Fitting a small binder to a GFA family protein

How can a small helical protein hold a surface that mixes charges with exposed, nonpolar loops? This site, on a GFA family protein from an unclassified Ruegeria, poses that problem. Its glutamates invite positive partners, lysine and arginine sit elsewhere on the same surface, and its prolines and isoleucine offer hydrocarbon to cover.

Target sequence: MRGHCLCGKVAYEVSPPVLSCVSCHCDSCRRQCAAPMTTYFGVRDGQWRWTGEEPKRFNSSPGVERSFCPHCGTPISFRSTKMSDVLHLYVATLESPEALQPTLHVSHEEKLEWLKLGDDLPTCIGPDYTKVQPLPKA

Starting binder: QLPEFKSPEEAARYVERELGRARRLADAGDYDEAMEILYILLAIAQKQAKQYREEIKRAMRELRKVFPHF

Predicted starting complex, target first:
């Protein structure tokens, strides 16, 4: 599977299967993506590589690094020290974003009230999807 | 399982008490536990105590500045 930013300069390739795919309502994801919610998927180190220019990085909080294209601003990924061997990439940056479907809403307590969704996916409180959907062993 | 309350006043007292507990935990450096309380409080506030949503969100933002989260 391949993905890229809006301008195409930042690009990546991932080797399935992905570990997770969740829709997140938290304040940090909303601000990074300038969107009412975002969907991301997790992959382990060794399942992904940059095939174009690497994104620019910043620490949004202690132990959380986020990335974006410095040319067009597209949000690309985040990584947390709470899950240090997993990179989370935004589904909207996939060439074929319908190839993945979220299985869970996380940080559902932070969902915007005016956002009405038509799915019946399970929800969880807080961002840690592994409490509901544990990762496969490495 | 979120607690349910008989009245808005009962919900308000619960939220205020637990916000105080989360603040004391954060002051003591127990950031993960403080944040878990705040997640639960925001879920309660969405259903039964909407006047507290912004105060709880502010507390969460302040806590996110000092410890790892998603």

At the start, the binder's second helix lies against target Glu109, Glu110 and the loop from Ile125 to Pro127. Its third helix pairs positive side chains with target Glu110 and Glu113, and its tail reaches target Pro62, Lys82 and Pro127. Each variant is compared with the working design, the best so far. Every structure and effect described here comes from computer prediction, and none is measured.

Q: Does M60N+R64H+F67W reduce how well the binder holds the target?

A: Yes, the predicted hold is greatly reduced. In the starting design, binder Met60 rests against target Glu110, Arg64 forms a salt bridge with that glutamate, and Phe67 leans on target Lys82. The variant cannot be placed reliably, so its contacts are unknown. Changing both partners of Glu110 at once may be the trouble.

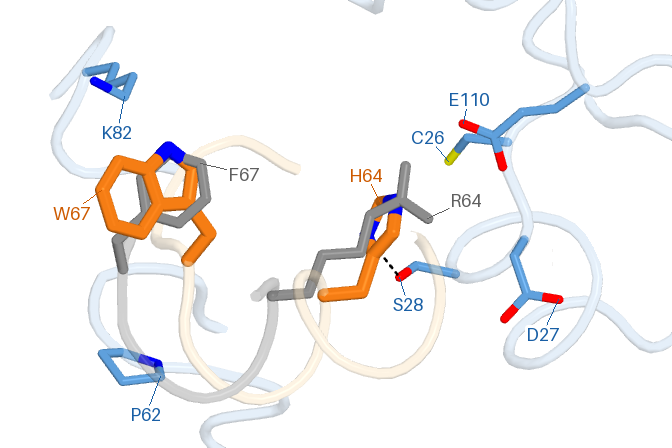
R64H and F67W near target Asp27, Pro62, Lys82 and Glu110, with old side chains gray, new ones orange and target residues blue. Here and below, any dashes link polar atoms that lie close in one sampled model; the discussion ignores those that don't recur across predictions.

Q: Would you expect Q46K+V66W to help the binder engage the target?

A: No, it should hinder engagement. Binder Gln46 hydrogen-bonds to the backbone of target Glu109, whereas lysine lies against that residue and bonds to the Lys111 backbone. Binder Trp66, like valine, only grazes target Pro62. Binder Lys50 loses its salt bridge to target Glu113 and Phe67 leaves target Lys82, so the added charge may disturb more than it supplies.

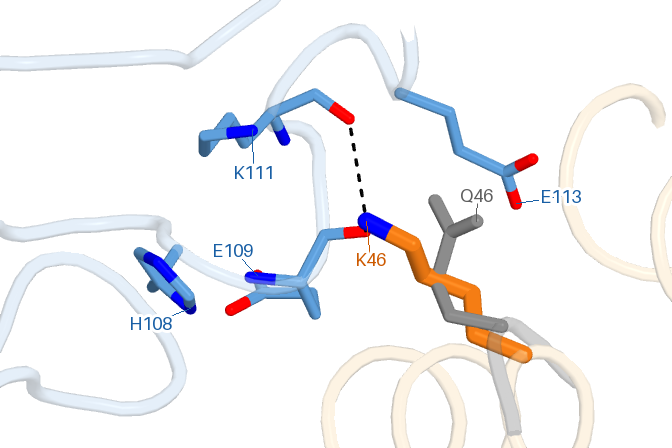
Q46K beside target Glu109, Lys111 and Glu113.

Q: How does R53Y+H69M+F70H alter the interaction?

A: The predicted interaction is diminished. Binder position 53 trades a salt bridge with target Glu113 for a hydrogen bond to the Glu109 backbone. Binder Met69 bonds through its backbone to target Ser61, and His70 nestles among target Cys24, Cys26, Tyr40, Phe78 and Pro127. But the binder shifts, taking Met60 off target Glu110 and bringing Lys57 near the like-charged target Arg30. These costs may outweigh the tail's gains.

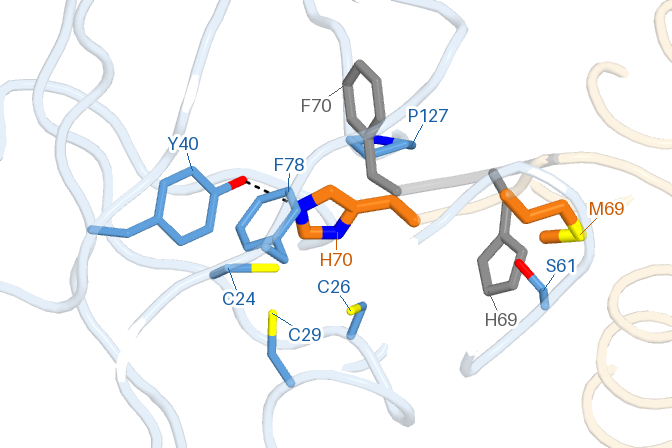
F70H and H69M with target Cys24, Tyr40, Ser61 and Phe78.

Q: Could you check whether Y39V+A43N+R64H gives the target a stronger partner?

A: No, it is predicted to be a weaker one. Binder Tyr39 spans target Glu109, Ile125, Gly126 and Pro127, but the shorter valine misses the proline. Binder Asn43 still meets target Ile125, now setting a polar group against hydrocarbon. Binder His64, shorter than arginine and mostly neutral, loses the bridge to target Glu110. Any of these could contribute.

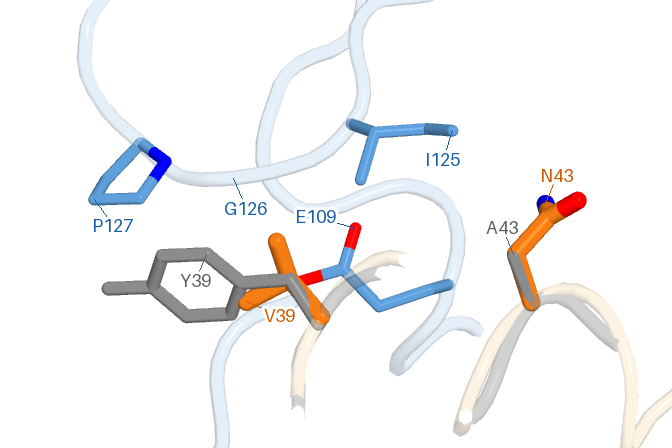
Y39V and A43N facing target Glu109, Ile125 and Pro127.

Q: Any binding penalty from F67M+F70P?

A: None is predicted, and no bonus either. Binder position 67 comes away from target Lys82. Binder Pro70 keeps phenylalanine's contact with target Pro127, exchanges Ser80 for Phe78 and Tyr129, and bonds through its backbone to target Arg66. The pose shifts, and binder Arg64 gains a bridge to target Asp27. Gains and losses seem to cancel, and the starting sequence remains the working design.

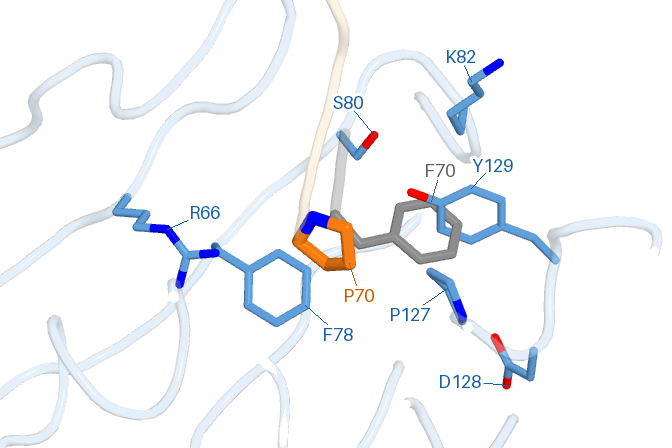
F70P among target Arg66, Phe78, Pro127 and Tyr129.

Q: Does L42A+K50I+M60Y loosen the binder's hold?

A: Yes, the modelled hold is far looser. Binder Leu42 normally covers target Glu109 and Glu110, Met60 also rests on Glu110, and Lys50 pairs with target Glu113. No trustworthy pose emerges for the variant. Alanine offers less cover, isoleucine has no charge and tyrosine is bulkier than methionine, but their effects cannot be separated.

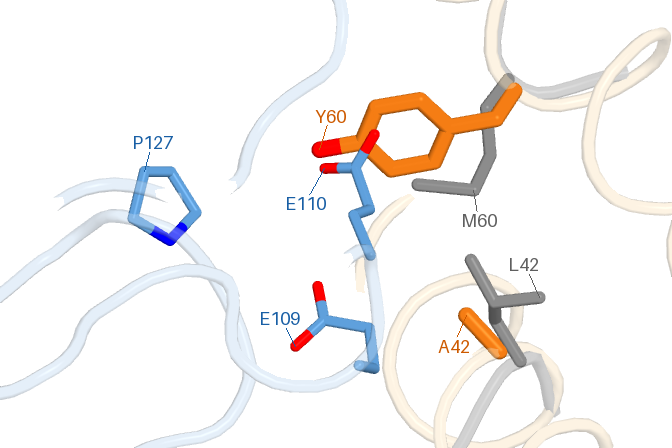
M60Y and L42A near target Glu109 and Glu110, with the variant laid onto the earlier design's pose.

Q: Would you expect Q46N+K50R+P68M to help engagement?

A: Yes, it should help, and this becomes the working design. Binder Asn46 preserves the hydrogen bond to the target's Glu109 backbone, and Arg50 preserves the bridge to Glu113. Binder Met68 touches target Gly63 and Lys82 as proline did, adds Val64, and makes a backbone-to-backbone hydrogen bond with Pro62. Proline has no amide hydrogen to donate, so replacing it may help, though the other swaps could share the credit.

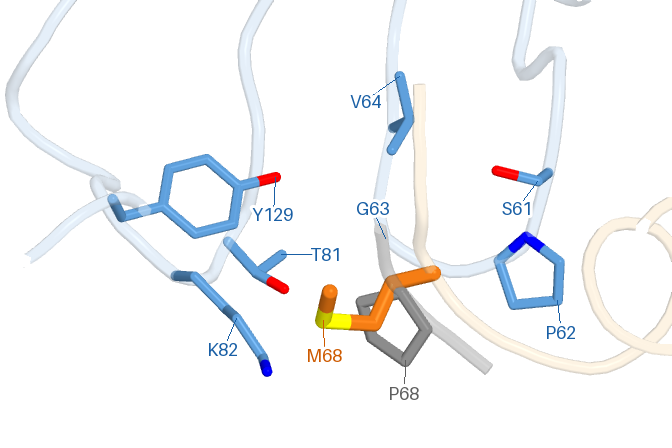
P68M beside target Pro62, Gly63, Val64 and Lys82.

Q: What does L42F+R64K do to the interaction?

A: The computed interaction is sharply diminished. Binder Phe42 covers target Glu109 and Glu110 as leucine does, while Lys64 merely brushes Glu110 and forms no salt bridge. Positive charge alone may be insufficient here without arginine's reach and broad hydrogen-bonding tip. A poorly fitting ring at 42 is also possible.

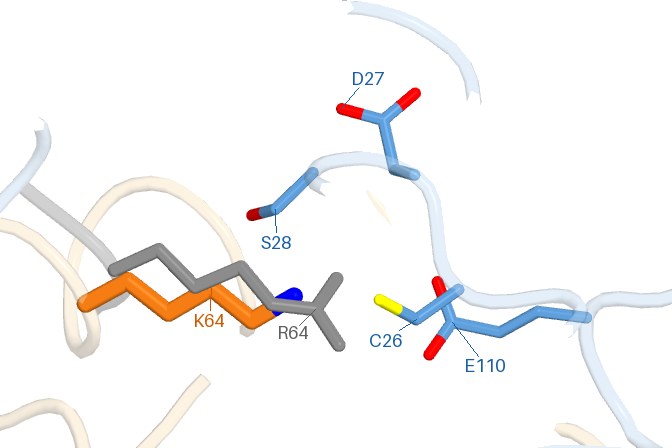
R64K near target Asp27, Ser28 and Glu110.

Q: Does L2A+K65P give the target a stronger partner than the working design?

A: Yes, a stronger one by prediction, and both swaps are kept. Binder Ala2 largely gives up leucine's contact with target Ile125, and Pro65, like lysine, scarcely touches target Pro62. These contacts do not explain the gain. Elsewhere, binder Glu36 bridges to target Lys131, Arg64 to target Asp27, and Phe70 meets target Ser80, while binder Asp32 parts from target Lys82. Proline at the end of the helix may redirect the tail.

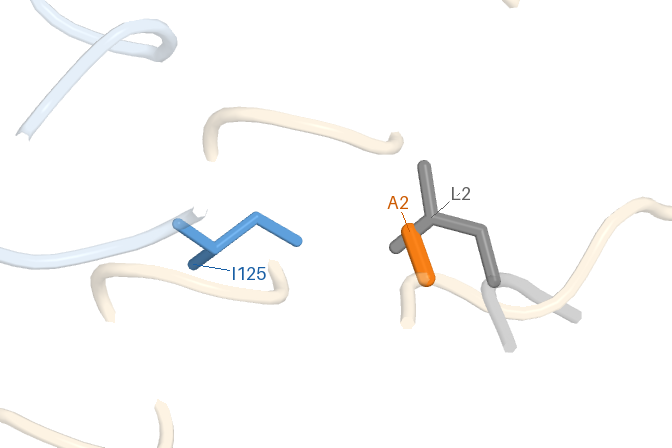
L2A beside target Ile125.

Q: Any binding penalty from Y39H+F67M+F70K?

A: Yes, a large predicted penalty. Binder His39 keeps tyrosine's contacts and adds a hydrogen bond to target Glu109, and Met67 settles on target Pro62. However, binder Phe70 had been lying against target Val64, Phe78, Ser80, Met83 and Pro127, and lysine finds no lasting contact. The pose shifts too. Putting a charge at this largely nonpolar patch is a plausible cause.

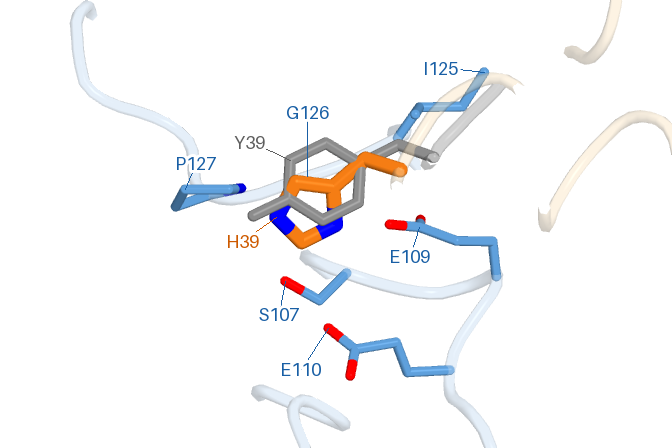
Y39H with target Glu109, Gly126 and Pro127.

Q: Does E9A+F67S+F70P reduce the hold on the target?

A: No, the predicted hold becomes firmer, and the working design takes all three swaps. Binder position 9 stays clear of the target, and Ser67 only skims target Ser61 and Pro62, as phenylalanine did. Binder Pro70 sits against target Val64, Pro127 and Tyr129, a nonpolar setting that suits its ring. The bridges to target Lys131 and Asp27 disappear, so they seem dispensable. F70P also appeared in a variant that made no predicted difference, so its value may depend on its neighbours.

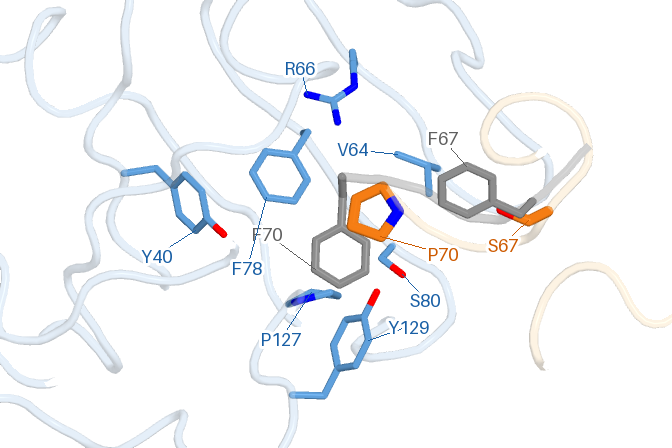
F70P and F67S with target Val64, Phe78, Pro127 and Tyr129.

Q: Would you expect Y39R+A49S+M68A to help the binder engage?

A: No, it should hinder engagement. Binder Arg39 lies against target Glu109 and abandons Gly126 and Pro127, which tyrosine covered. Binder Ala68 loses methionine's close fit on target Pro62, and position 49 has no stable contact either way. Although binder Arg64 regains target Asp27, that apparently cannot make up for uncovering the prolines.

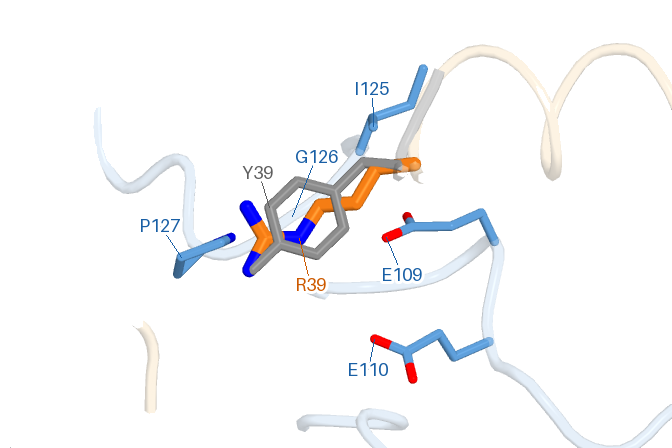
Y39R near target Glu109, Gly126 and Pro127.

Q: How does S67T+M68E change the interaction?

A: The modelled interaction is diminished. Binder Thr67 gains a backbone hydrogen bond to target Ser61, and Glu68 still lies on target Pro62, though a charged group probably suits that ring less well than methionine does. Binder Pro70 also slips from target Pro127 to Phe78. A restored bridge from binder Asp32 to target Lys82 does not rescue the variant.

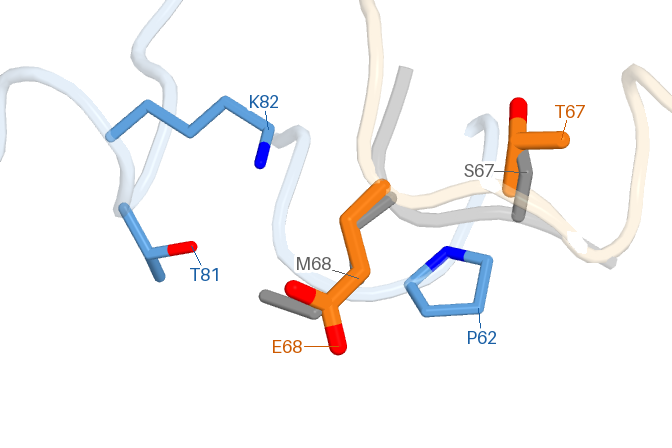
M68E and S67T near target Pro62, Thr81 and Lys82.

Q: Could you check whether A2L+I40Y+L42I makes a stronger partner for the target?

A: No, the prediction is a weaker one. Binder Leu2 and Tyr40 both press on target Ile125, which their predecessors hardly reached, and binder Glu36 regains target Lys131. Yet binder Ile42 touches only target Glu109, losing Glu110. Isoleucine branches nearer the backbone than leucine, and that shape may cost more than the added contacts return.

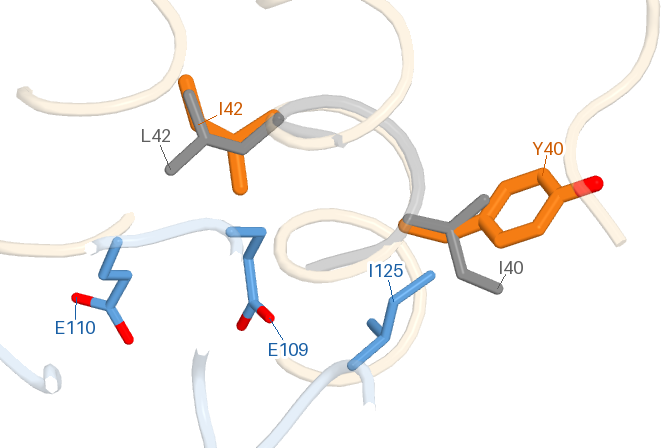
L42I and I40Y with target Glu109, Glu110 and Ile125.

Q: Any binding penalty from L42A+R50E+P70R?

A: Yes, the predicted penalty is severe. With no dependable pose, only the old contacts can guide us. Alanine trims the binder side chain covering target Glu109 and Glu110, glutamate puts a like charge where Arg50 paired with target Glu113, and arginine replaces the ring lying on target Val64, Pro127 and Tyr129. Each is a plausible liability.

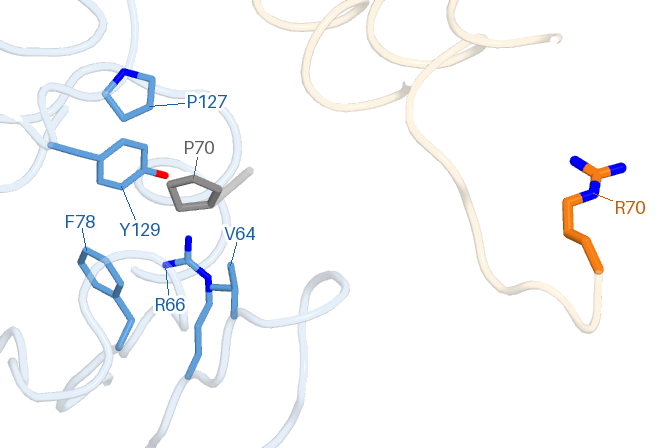
P70R near target Val64, Pro127 and Tyr129, with the variant laid onto the earlier design's pose.

Q: Does A43L+R50Y+V66F weaken the binder's hold?

A: Yes, the computed hold drops steeply. Binder Leu43 adds target Glu109 to alanine's contact with Ile125, and Phe66 stays on the fringe of target Pro62. Binder Tyr50 touches and hydrogen-bonds to target Glu113, but the salt bridge is gone. A neutral partner may serve this glutamate poorly, or leucine may crowd the helix.

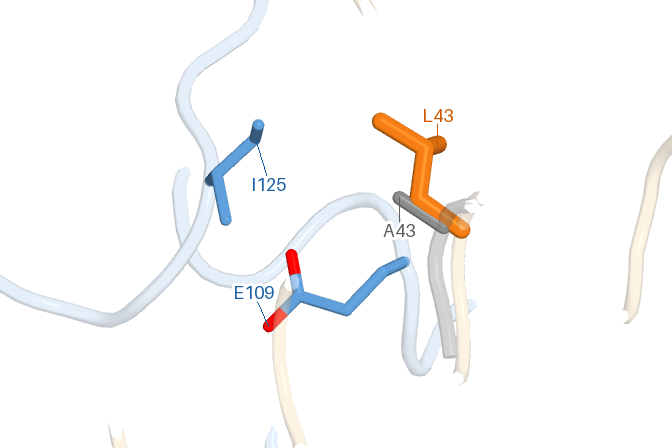
A43L beside target Glu109 and Ile125.

The best design overall carries L2A+E9A+Q46N+K50R+K65P+F67S+P68M+F70P. It has a confidently modelled interface and is predicted to bind far better than the start.

Final binder: QAPEFKSPAEAARYVERELGRARRLADAGDYDEAMEILYILLAIANKQARQYREEIKRAMRELRPVSMHP

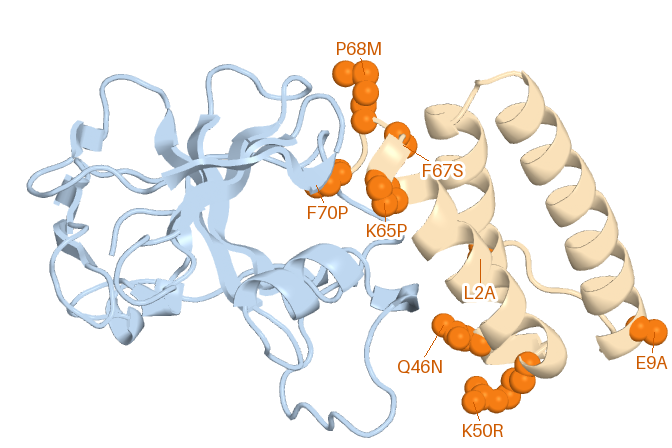
The final complex, with the target pale blue, the binder pale orange and side chains that differ from the start as orange spheres.

So what does this target want? Every variant combines swaps, so preferences at single positions are inferences. The predictions favor positive side chains at binder positions 50 and 53 for target Glu113, and arginine specifically at 64 for Glu110. They favor Leu42 over Glu109 and Glu110, Met60 against Glu110, and a neutral amide at 46 to bond with the Glu109 backbone.

On the target's loops, they favor binder Tyr39 over Gly126 and Pro127, a small Ala43 against Ile125, and Met68 on Pro62. The tail ends with a backbone bond from binder His69 to target Ser61 and a nonpolar ring at 70, here proline, against target Val64, Pro127 and Tyr129.

The predictions discourage removing the charges that face the glutamates, reshaping Leu42, and placing charged side chains at binder positions 39, 68 or 70. Extra bulk around target Ile125 and outlying salt bridges to Asp27, Lys82 or Lys131 bring no consistent predicted benefit.